The target is a bacterial ParE-like toxin domain-containing protein.

Target sequence: MNSRTTIQFRKLFADLPEQVQEQTRSAYRQFTKDPTHPSLRFKKVHPDLPIYSARISKNYRAVGQLDGDTIIWFWVGSHAEYDKLLGQL

Starting nanobody, numbered sequentially along its chain: EVQLVESGGGLVQPGGSLTLSCAASGSISEDSLLAWYRQAPGKKRELVAGILPEGGARYMDSVKGRFTISRDNAKNSVYLQMNSLRAEDTAVYYCAALDLLNLDKLYWGQGTLVTVSS

Folding the sequences together gives this model.
Amino acid sequence: MNSRTTIQFRKLFADLPEQVQEQTRSAYRQFTKDPTHPSLRFKKVHPDLPIYSARISKNYRAVGQLDGDTIIWFWVGSHAEYDKLLGQL
Amino acid sequence: EVQLVESGGGLVQPGGSLTLSCAASGSISEDSLLAWYRQAPGKKRELVAGILPEGGARYMDSVKGRFTISRDNAKNSVYLQMNSLRAEDTAVYYCAALDLLNLDKLYWGQGTLVTVSS
Repeated sequence: MNSRTTIQFRKLFADLPEQVQEQTRSAYRQFTKDPTHPSLRFKKVHPDLPIYSARISKNYRAVGQLDGDTIIWFWVGSHAEYDKLLGQL
Repeated sequence: EVQLVESGGGLVQPGGSLTLSCAASGSISEDSLLAWYRQAPGKKRELVAGILPEGGARYMDSVKGRFTISRDNAKNSVYLQMNSLRAEDTAVYYCAALDLLNLDKLYWGQGTLVTVSS
């Protein structure tokens, strides 16, 4: 499975605390190696649309859109903001 | 403050086509997810189609292959081309804009009615 990020993902990433940025880089590397690794909790989070999430850490999540065999990561943030995002989708 | 205005709804026969348009009264953030939702009487609002700022489109399964979402950032507009319309597509259609960098900035249109009937 291929992976890429959007401009919006990278803008959000730049605003994360430095420790969370490193956790995000680590999760991205793990996803590239094995997207099924349990620590990622990679799962579909919308009943009808190809929207997926992955765990960055206890309090942080990333959200992507599956397009063919490529996941396009378009959002990253706190778990509280993630719940808000999913409630709006 | 941004206002979204939908147009293009109406009465159409099964198998027909409509193009919905949604124009913003002000600048929509270039970092916004743009989407079309619909709500039939007595049913929950559902996300029909969405399009990322960089143009990745996604669709609910029942409209995939029949509906096409597109955006024109220069015109602050989003469109929904609806082909091969069915009775179950009858609903009020709403456009929405969600700033992916600030989730408190979610804007909705007032809706445009699409009726698919003989």

All structures and binding outcomes described here were predicted by computation, not measured in experiments.

The first candidate carried L103D, in the binder's CDR3. Leu103 lay against target Trp75, Glu81, Lys84 and Leu85, with its backbone hydrogen-bonded to Gln88. This candidate ranked far lower than the starting design, and it could not be placed reliably on the target. Probably a negative charge was poorly suited to a partly nonpolar patch beside Glu81.

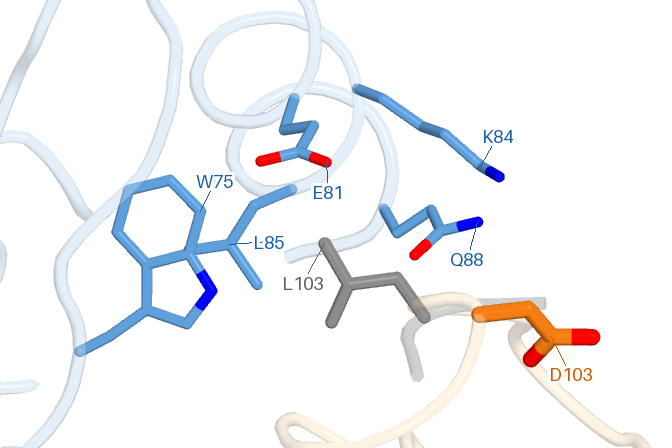
L103D is shown with the old side chain in gray, the new one in orange, and target Trp75, Glu81, Lys84, Leu85 and Gln88 in blue. These views use one predicted model apiece and draw its polar contacts as dashes; the text goes by what most predictions agree on, which may be fewer bonds.

L33P changed a CDR1 leucine that only grazed target Leu89. It ranked lower than the start. Proline made fuller contact with Leu89, but the binder shifted: its Asp31 lost its bonds to target Gln8 and Lys11, and its Tyr37 let go of the Gln88 backbone. Proline's rigid backbone may have caused the shift, which new CDR2 contacts apparently did not offset.

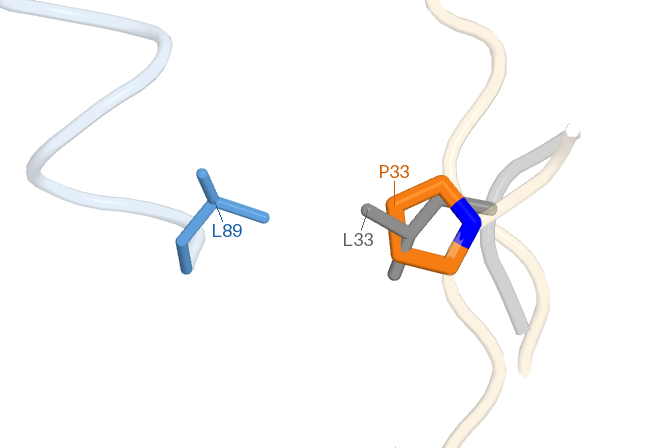
L33P is shown beside target Leu89.

Next came L52V/L101Q. Binder Leu52, in CDR2, rested on target Gln65 and Phe74, while Leu101, in CDR3, covered Gln8, Lys11 and Leu12 on a target helix. The pair ranked far below the start. Val52 reached only Phe74, Gln101 no longer touched Lys11, and binder Asp31 and Glu54 lost bonds to target Gln8 and Arg4, respectively. Thinner nonpolar packing was a plausible cause, though either substitution could have been responsible.

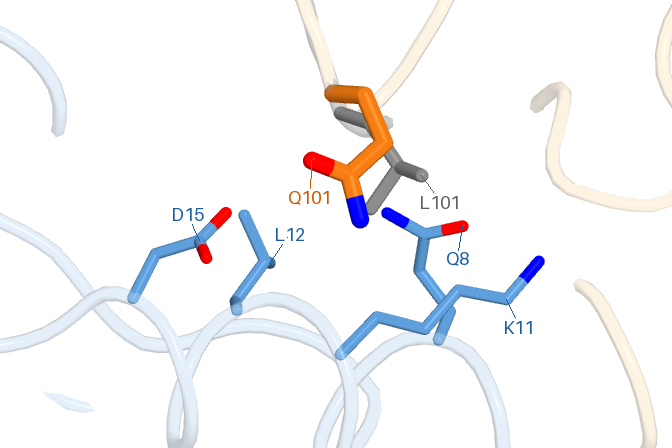
L101Q appears with target Gln8, Lys11, Leu12 and Asp15.

G56D/L106R altered binder Gly56, whose backbone hydrogen-bonded to target Gln65, and binder Leu106, which leaned on target Gln88. The candidate ranked higher than the start and became the running best, so both substitutions were carried forward. Asp56 touched target Ile72 and took over the salt bridge to Arg4 from binder Glu54, despite the like charge of target Asp67 nearby. Arg106 stayed against Gln88 and added a hydrogen bond to its backbone. Either new polar contact might have helped.

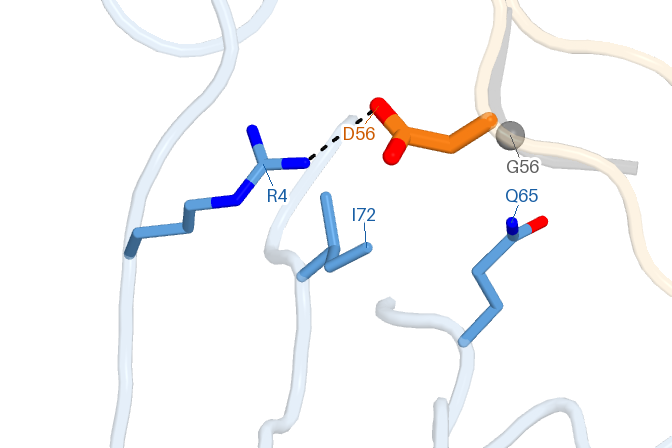
G56D is shown among target Arg4, Gln65 and Ile72.

On that background, L100V shortened a CDR3 leucine that contacted target Gln8 and Phe74 and made a backbone hydrogen bond to Trp75. It ranked far lower than the running best. Valine kept only the Gln8 contact. Leucine's extra length seemed necessary to reach the Phe74 ring, and perhaps to seat the backbone against Trp75.

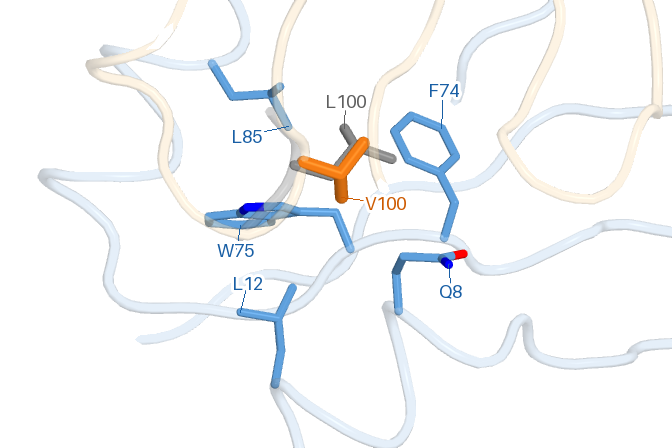
L100V appears with target Gln8, Leu12, Phe74, Trp75 and Leu85.

L52V/L103R replaced the binder leucine lying on target Gln65 and Phe74, along with the one lying on Glu81, Lys84 and Leu85. The result was a far lower ranking, with no dependable bound arrangement. Arginine might in principle have paired with Glu81, but burying its charge could have been costly. With L52V also present, the loss could not be assigned to arginine alone.

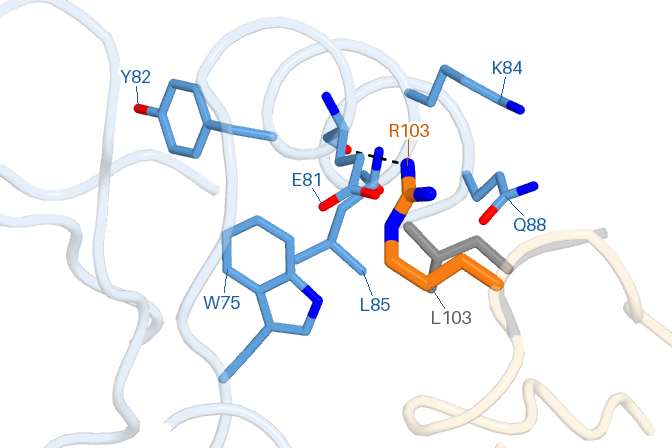
L103R is shown with target Trp75, Glu81, Tyr82, Lys84, Leu85 and Gln88.

L101F put an aromatic ring where binder Leu101 met target Gln8, Lys11 and Leu12. This ranked far below the running best. Phenylalanine touched the same residues, so the contacts did not explain the drop. One possibility is that a broad, flat ring fitted the helix surface less well than leucine did.

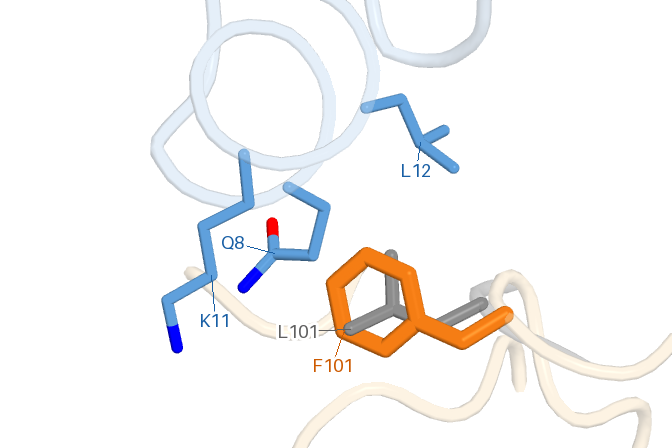
L101F is shown against target Gln8, Lys11 and Leu12.

Y59F/R106Y removed the hydroxyl of binder Tyr59, which brushed target Asp48, Leu49 and Pro50, and exchanged the arginine that held target Gln88. The ranking was about the same, and neither substitution was kept. Phe59 lightly touched Leu49, while Tyr106 reproduced both the packing on Gln88 and the hydrogen bond to its backbone. Unless opposing effects cancelled, neither the hydroxyl at 59 nor the charge at 106 was essential.

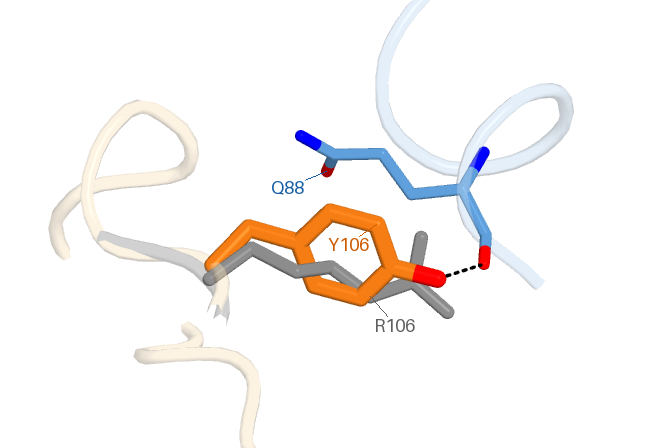
R106Y appears beside target Gln88.

Y59D changed that same binder tyrosine, at the fringe of the target loop from Asp48 to Pro50. The candidate ranked lower. Asp59 only skimmed Leu49, and binder Leu47 and Leu100 lost contact with target His46 and Gln8, respectively. Since phenylalanine had seemed acceptable, the ring may have supported the binder's local structure, or an acid may have been unwelcome near Asp48.

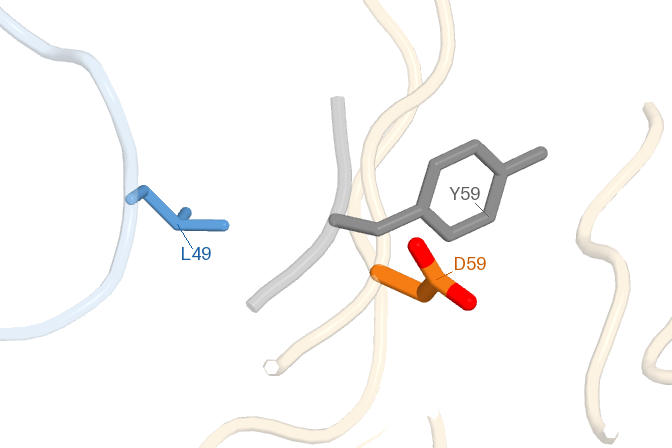
Y59D is shown near target Leu49.

With R106N, a short amide replaced the arginine that lay along target Gln88 and bonded to its backbone. Against the running best, it ranked far lower. Asn106 hardly reached Gln88, and the hydrogen bond was gone. Leucine, arginine and tyrosine had all packed there, which suggested that reach mattered at this position.

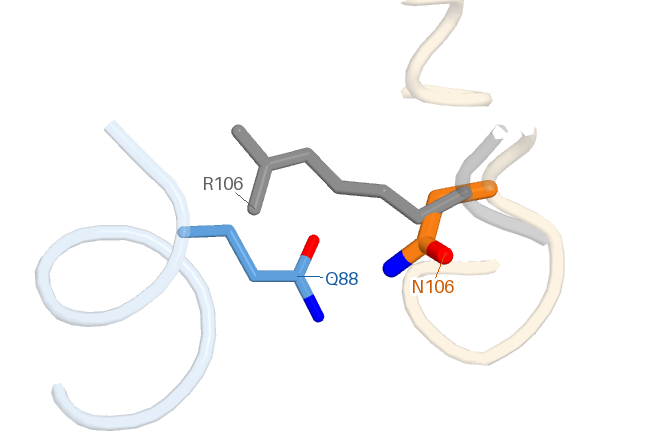
R106N is shown with target Gln88.

R58M changed a CDR2 arginine that stretched across target Leu49, Pro50 and Gln65. It ranked higher and joined G56D/L106R in the new running best. Met58 kept those contacts and also reached Ile51, while the backbone of binder Ala57 gained a hydrogen bond to target Gln65. This largely nonpolar patch probably preferred a neutral side chain to an arginine whose charge had no partner there.

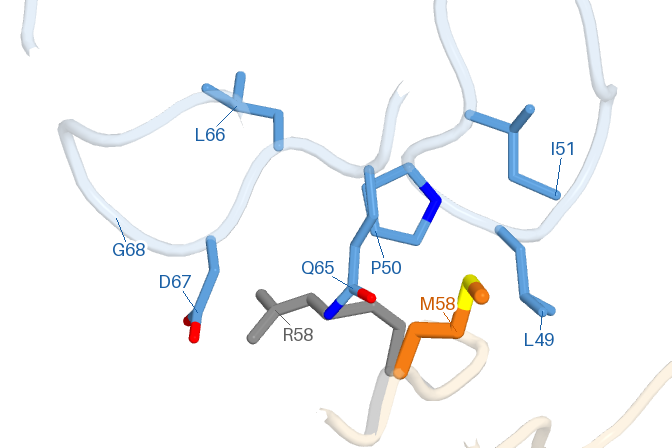
R58M appears with target residues including Leu49, Pro50, Ile51 and Gln65.

P53T/L103H involved binder Pro53, which sat on target Gln8, and binder Leu103, which sat on target Glu81, Lys84 and Leu85. Together the substitutions ranked far lower than the new running best. Thr53 hydrogen-bonded to Gln8, and His103 to Trp75 and Glu81, but position 103 lost its packing on Lys84 and binder Leu101 came off Gln8. The new hydrogen bonds may not have repaid the cost of taking polar groups out of water, although neither substitution was tested alone.

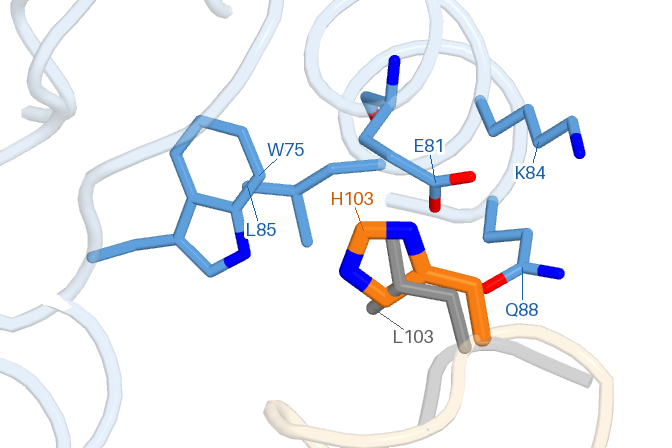
L103H is shown among target Trp75, Glu81, Lys84, Leu85 and Gln88.

D104K reversed the charge of binder Asp104, the salt-bridge partner of target Lys84. The ranking was essentially unchanged, and aspartate stayed. Lys104 made no lasting contact with the target. The bridge therefore seemed to contribute little, as often happens when water can surround both charges.

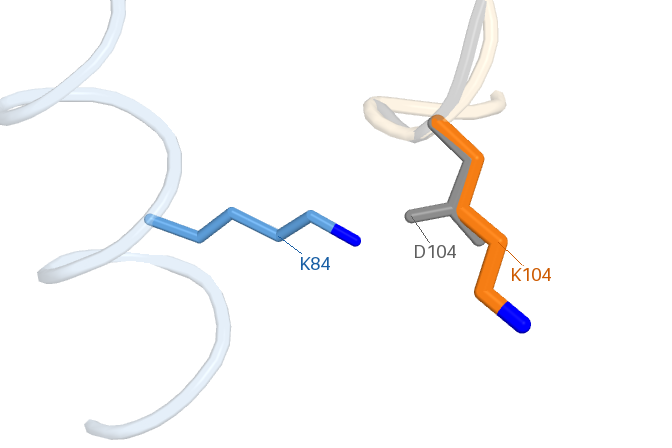
D104K appears beside target Lys84.

M58T placed a small side chain where binder Met58 spanned target Leu49, Pro50, Ile51 and Gln65. It ranked about level with the running best, which kept its methionine. Thr58 touched only Leu49 and Gln65, and the hydrogen bond from binder Ala57 disappeared. The earlier gain at 58 may thus have owed more to removing arginine than to methionine's added contacts.

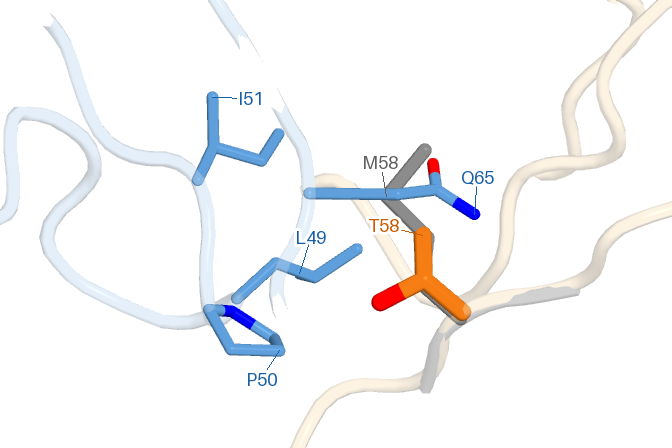
M58T is shown with target Leu49, Pro50, Ile51 and Gln65.

R106Q exchanged the arginine that packed against target Gln88 and bonded to its backbone for a neutral amide. The ranking held roughly steady, and arginine was retained. Gln106 lost the hydrogen bond but preserved the packing. Glutamine is just one carbon longer than asparagine, so their contrast pointed to contact with Gln88 as more important than charge or that bond.

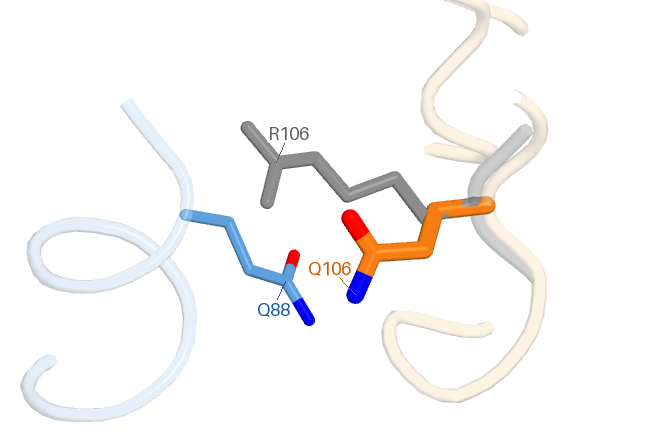
R106Q is shown next to target Gln88.

D56S removed the binder carboxylate that paired with target Arg4, touched Ile72 and lay close to Asp67. This candidate ranked about the same and was not adopted. Ser56 hydrogen-bonded to target Gln65, while binder Glu54 left target Thr6 and Ile7 and resumed its salt bridge with Arg4. That exchange, with relief from repulsion by Asp67, may have balanced the losses.

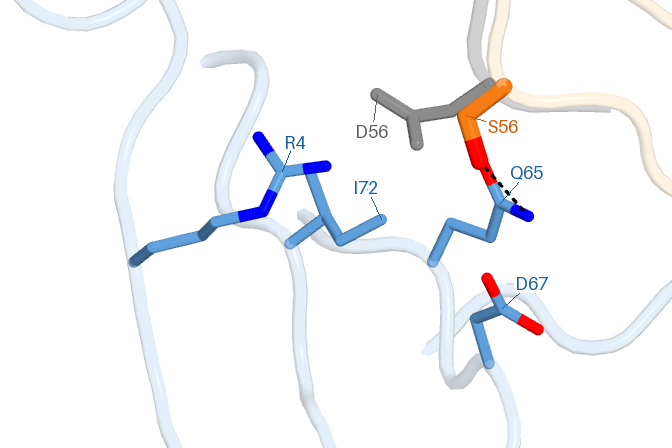
D56S appears among target Arg4, Gln65, Asp67 and Ile72.

D31E/P53D lengthened binder Asp31, which hydrogen-bonded to target Gln8 and formed a salt bridge with Lys11, and replaced the proline resting on Gln8. The pair ranked lower than the running best. Glu31 kept the salt bridge but not the hydrogen bond, and Asp53 made only glancing contact with target Ile7 and Gln8. A poorer fit around Gln8, from either substitution, may have outweighed a new salt bridge between binder Glu54 and target Arg10.

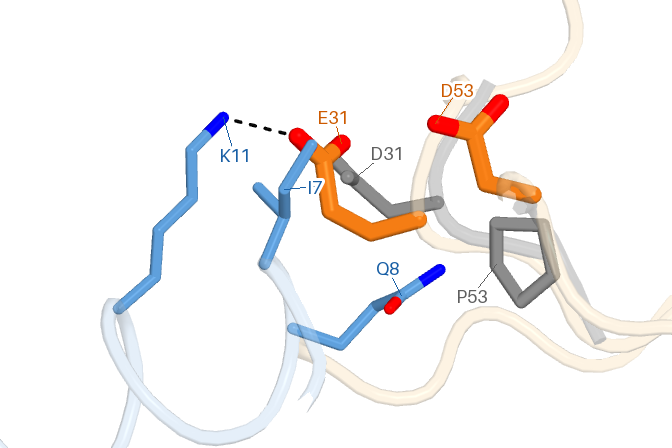
D31E/P53D is shown with target Ile7, Gln8 and Lys11.

L103V trimmed the leucine that contacted target Glu81, Lys84 and Leu85. There was no appreciable change in rank, and leucine remained. Val103 gave up Glu81 but kept Lys84, Leu85 and the backbone hydrogen bond to Gln88. Set beside the candidates bearing aspartate, arginine or histidine here, this suggested that nonpolar character counted for more than exact size.

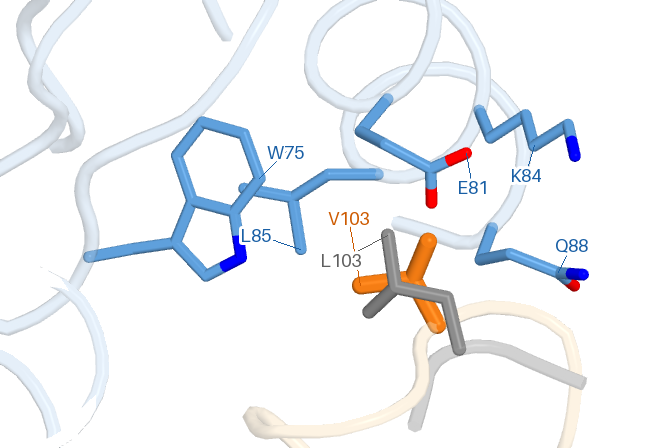
L103V appears with target Trp75, Glu81, Lys84, Leu85 and Gln88.

The best design overall carried G56D/R58M/L106R. It ranked far higher than the starting nanobody, and its interface was predicted with confidence.

Its sequence: EVQLVESGGGLVQPGGSLTLSCAASGSISEDSLLAWYRQAPGKKRELVAGILPEGDAMYMDSVKGRFTISRDNAKNSVYLQMNSLRAEDTAVYYCAALDLLNLDKRYWGQGTLVTVSS

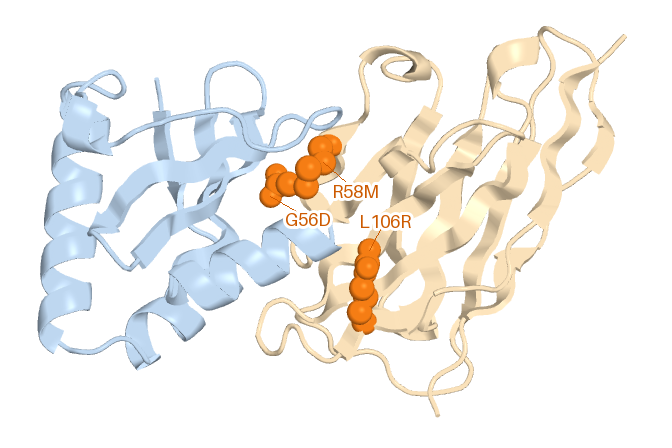
The whole final complex is shown with the target in pale blue, the binder in pale orange, and the side chains of G56D/R58M/L106R as orange spheres.

For this target, the predictions favored an interface carried by aliphatic side chains in CDR3: Leu100 against target Gln8 and Phe74, Leu101 against Gln8, Lys11 and Leu12, and leucine or valine at 103 against Lys84 and Leu85. Binder position 106 needed enough length to lie on target Gln88, which arginine, glutamine and tyrosine supplied. In CDR2, an uncharged methionine or threonine at 58 suited the patch around target Leu49. Position 56 accepted aspartate or serine, with a binder acid at 56 or 54 meeting target Arg4, whereas the salt bridge from binder Asp104 appeared dispensable.

The predictions argued against valine at 100, phenylalanine at 101, asparagine at 106, proline at 33 and aspartate at 59 or 103. They also favored keeping binder Asp31, Leu52 and Pro53 and avoiding other polar residues at 101 and 103, though that evidence came only from paired substitutions. On the whole, preserving close packing served predicted binding more reliably than adding hydrogen bonds or salt bridges.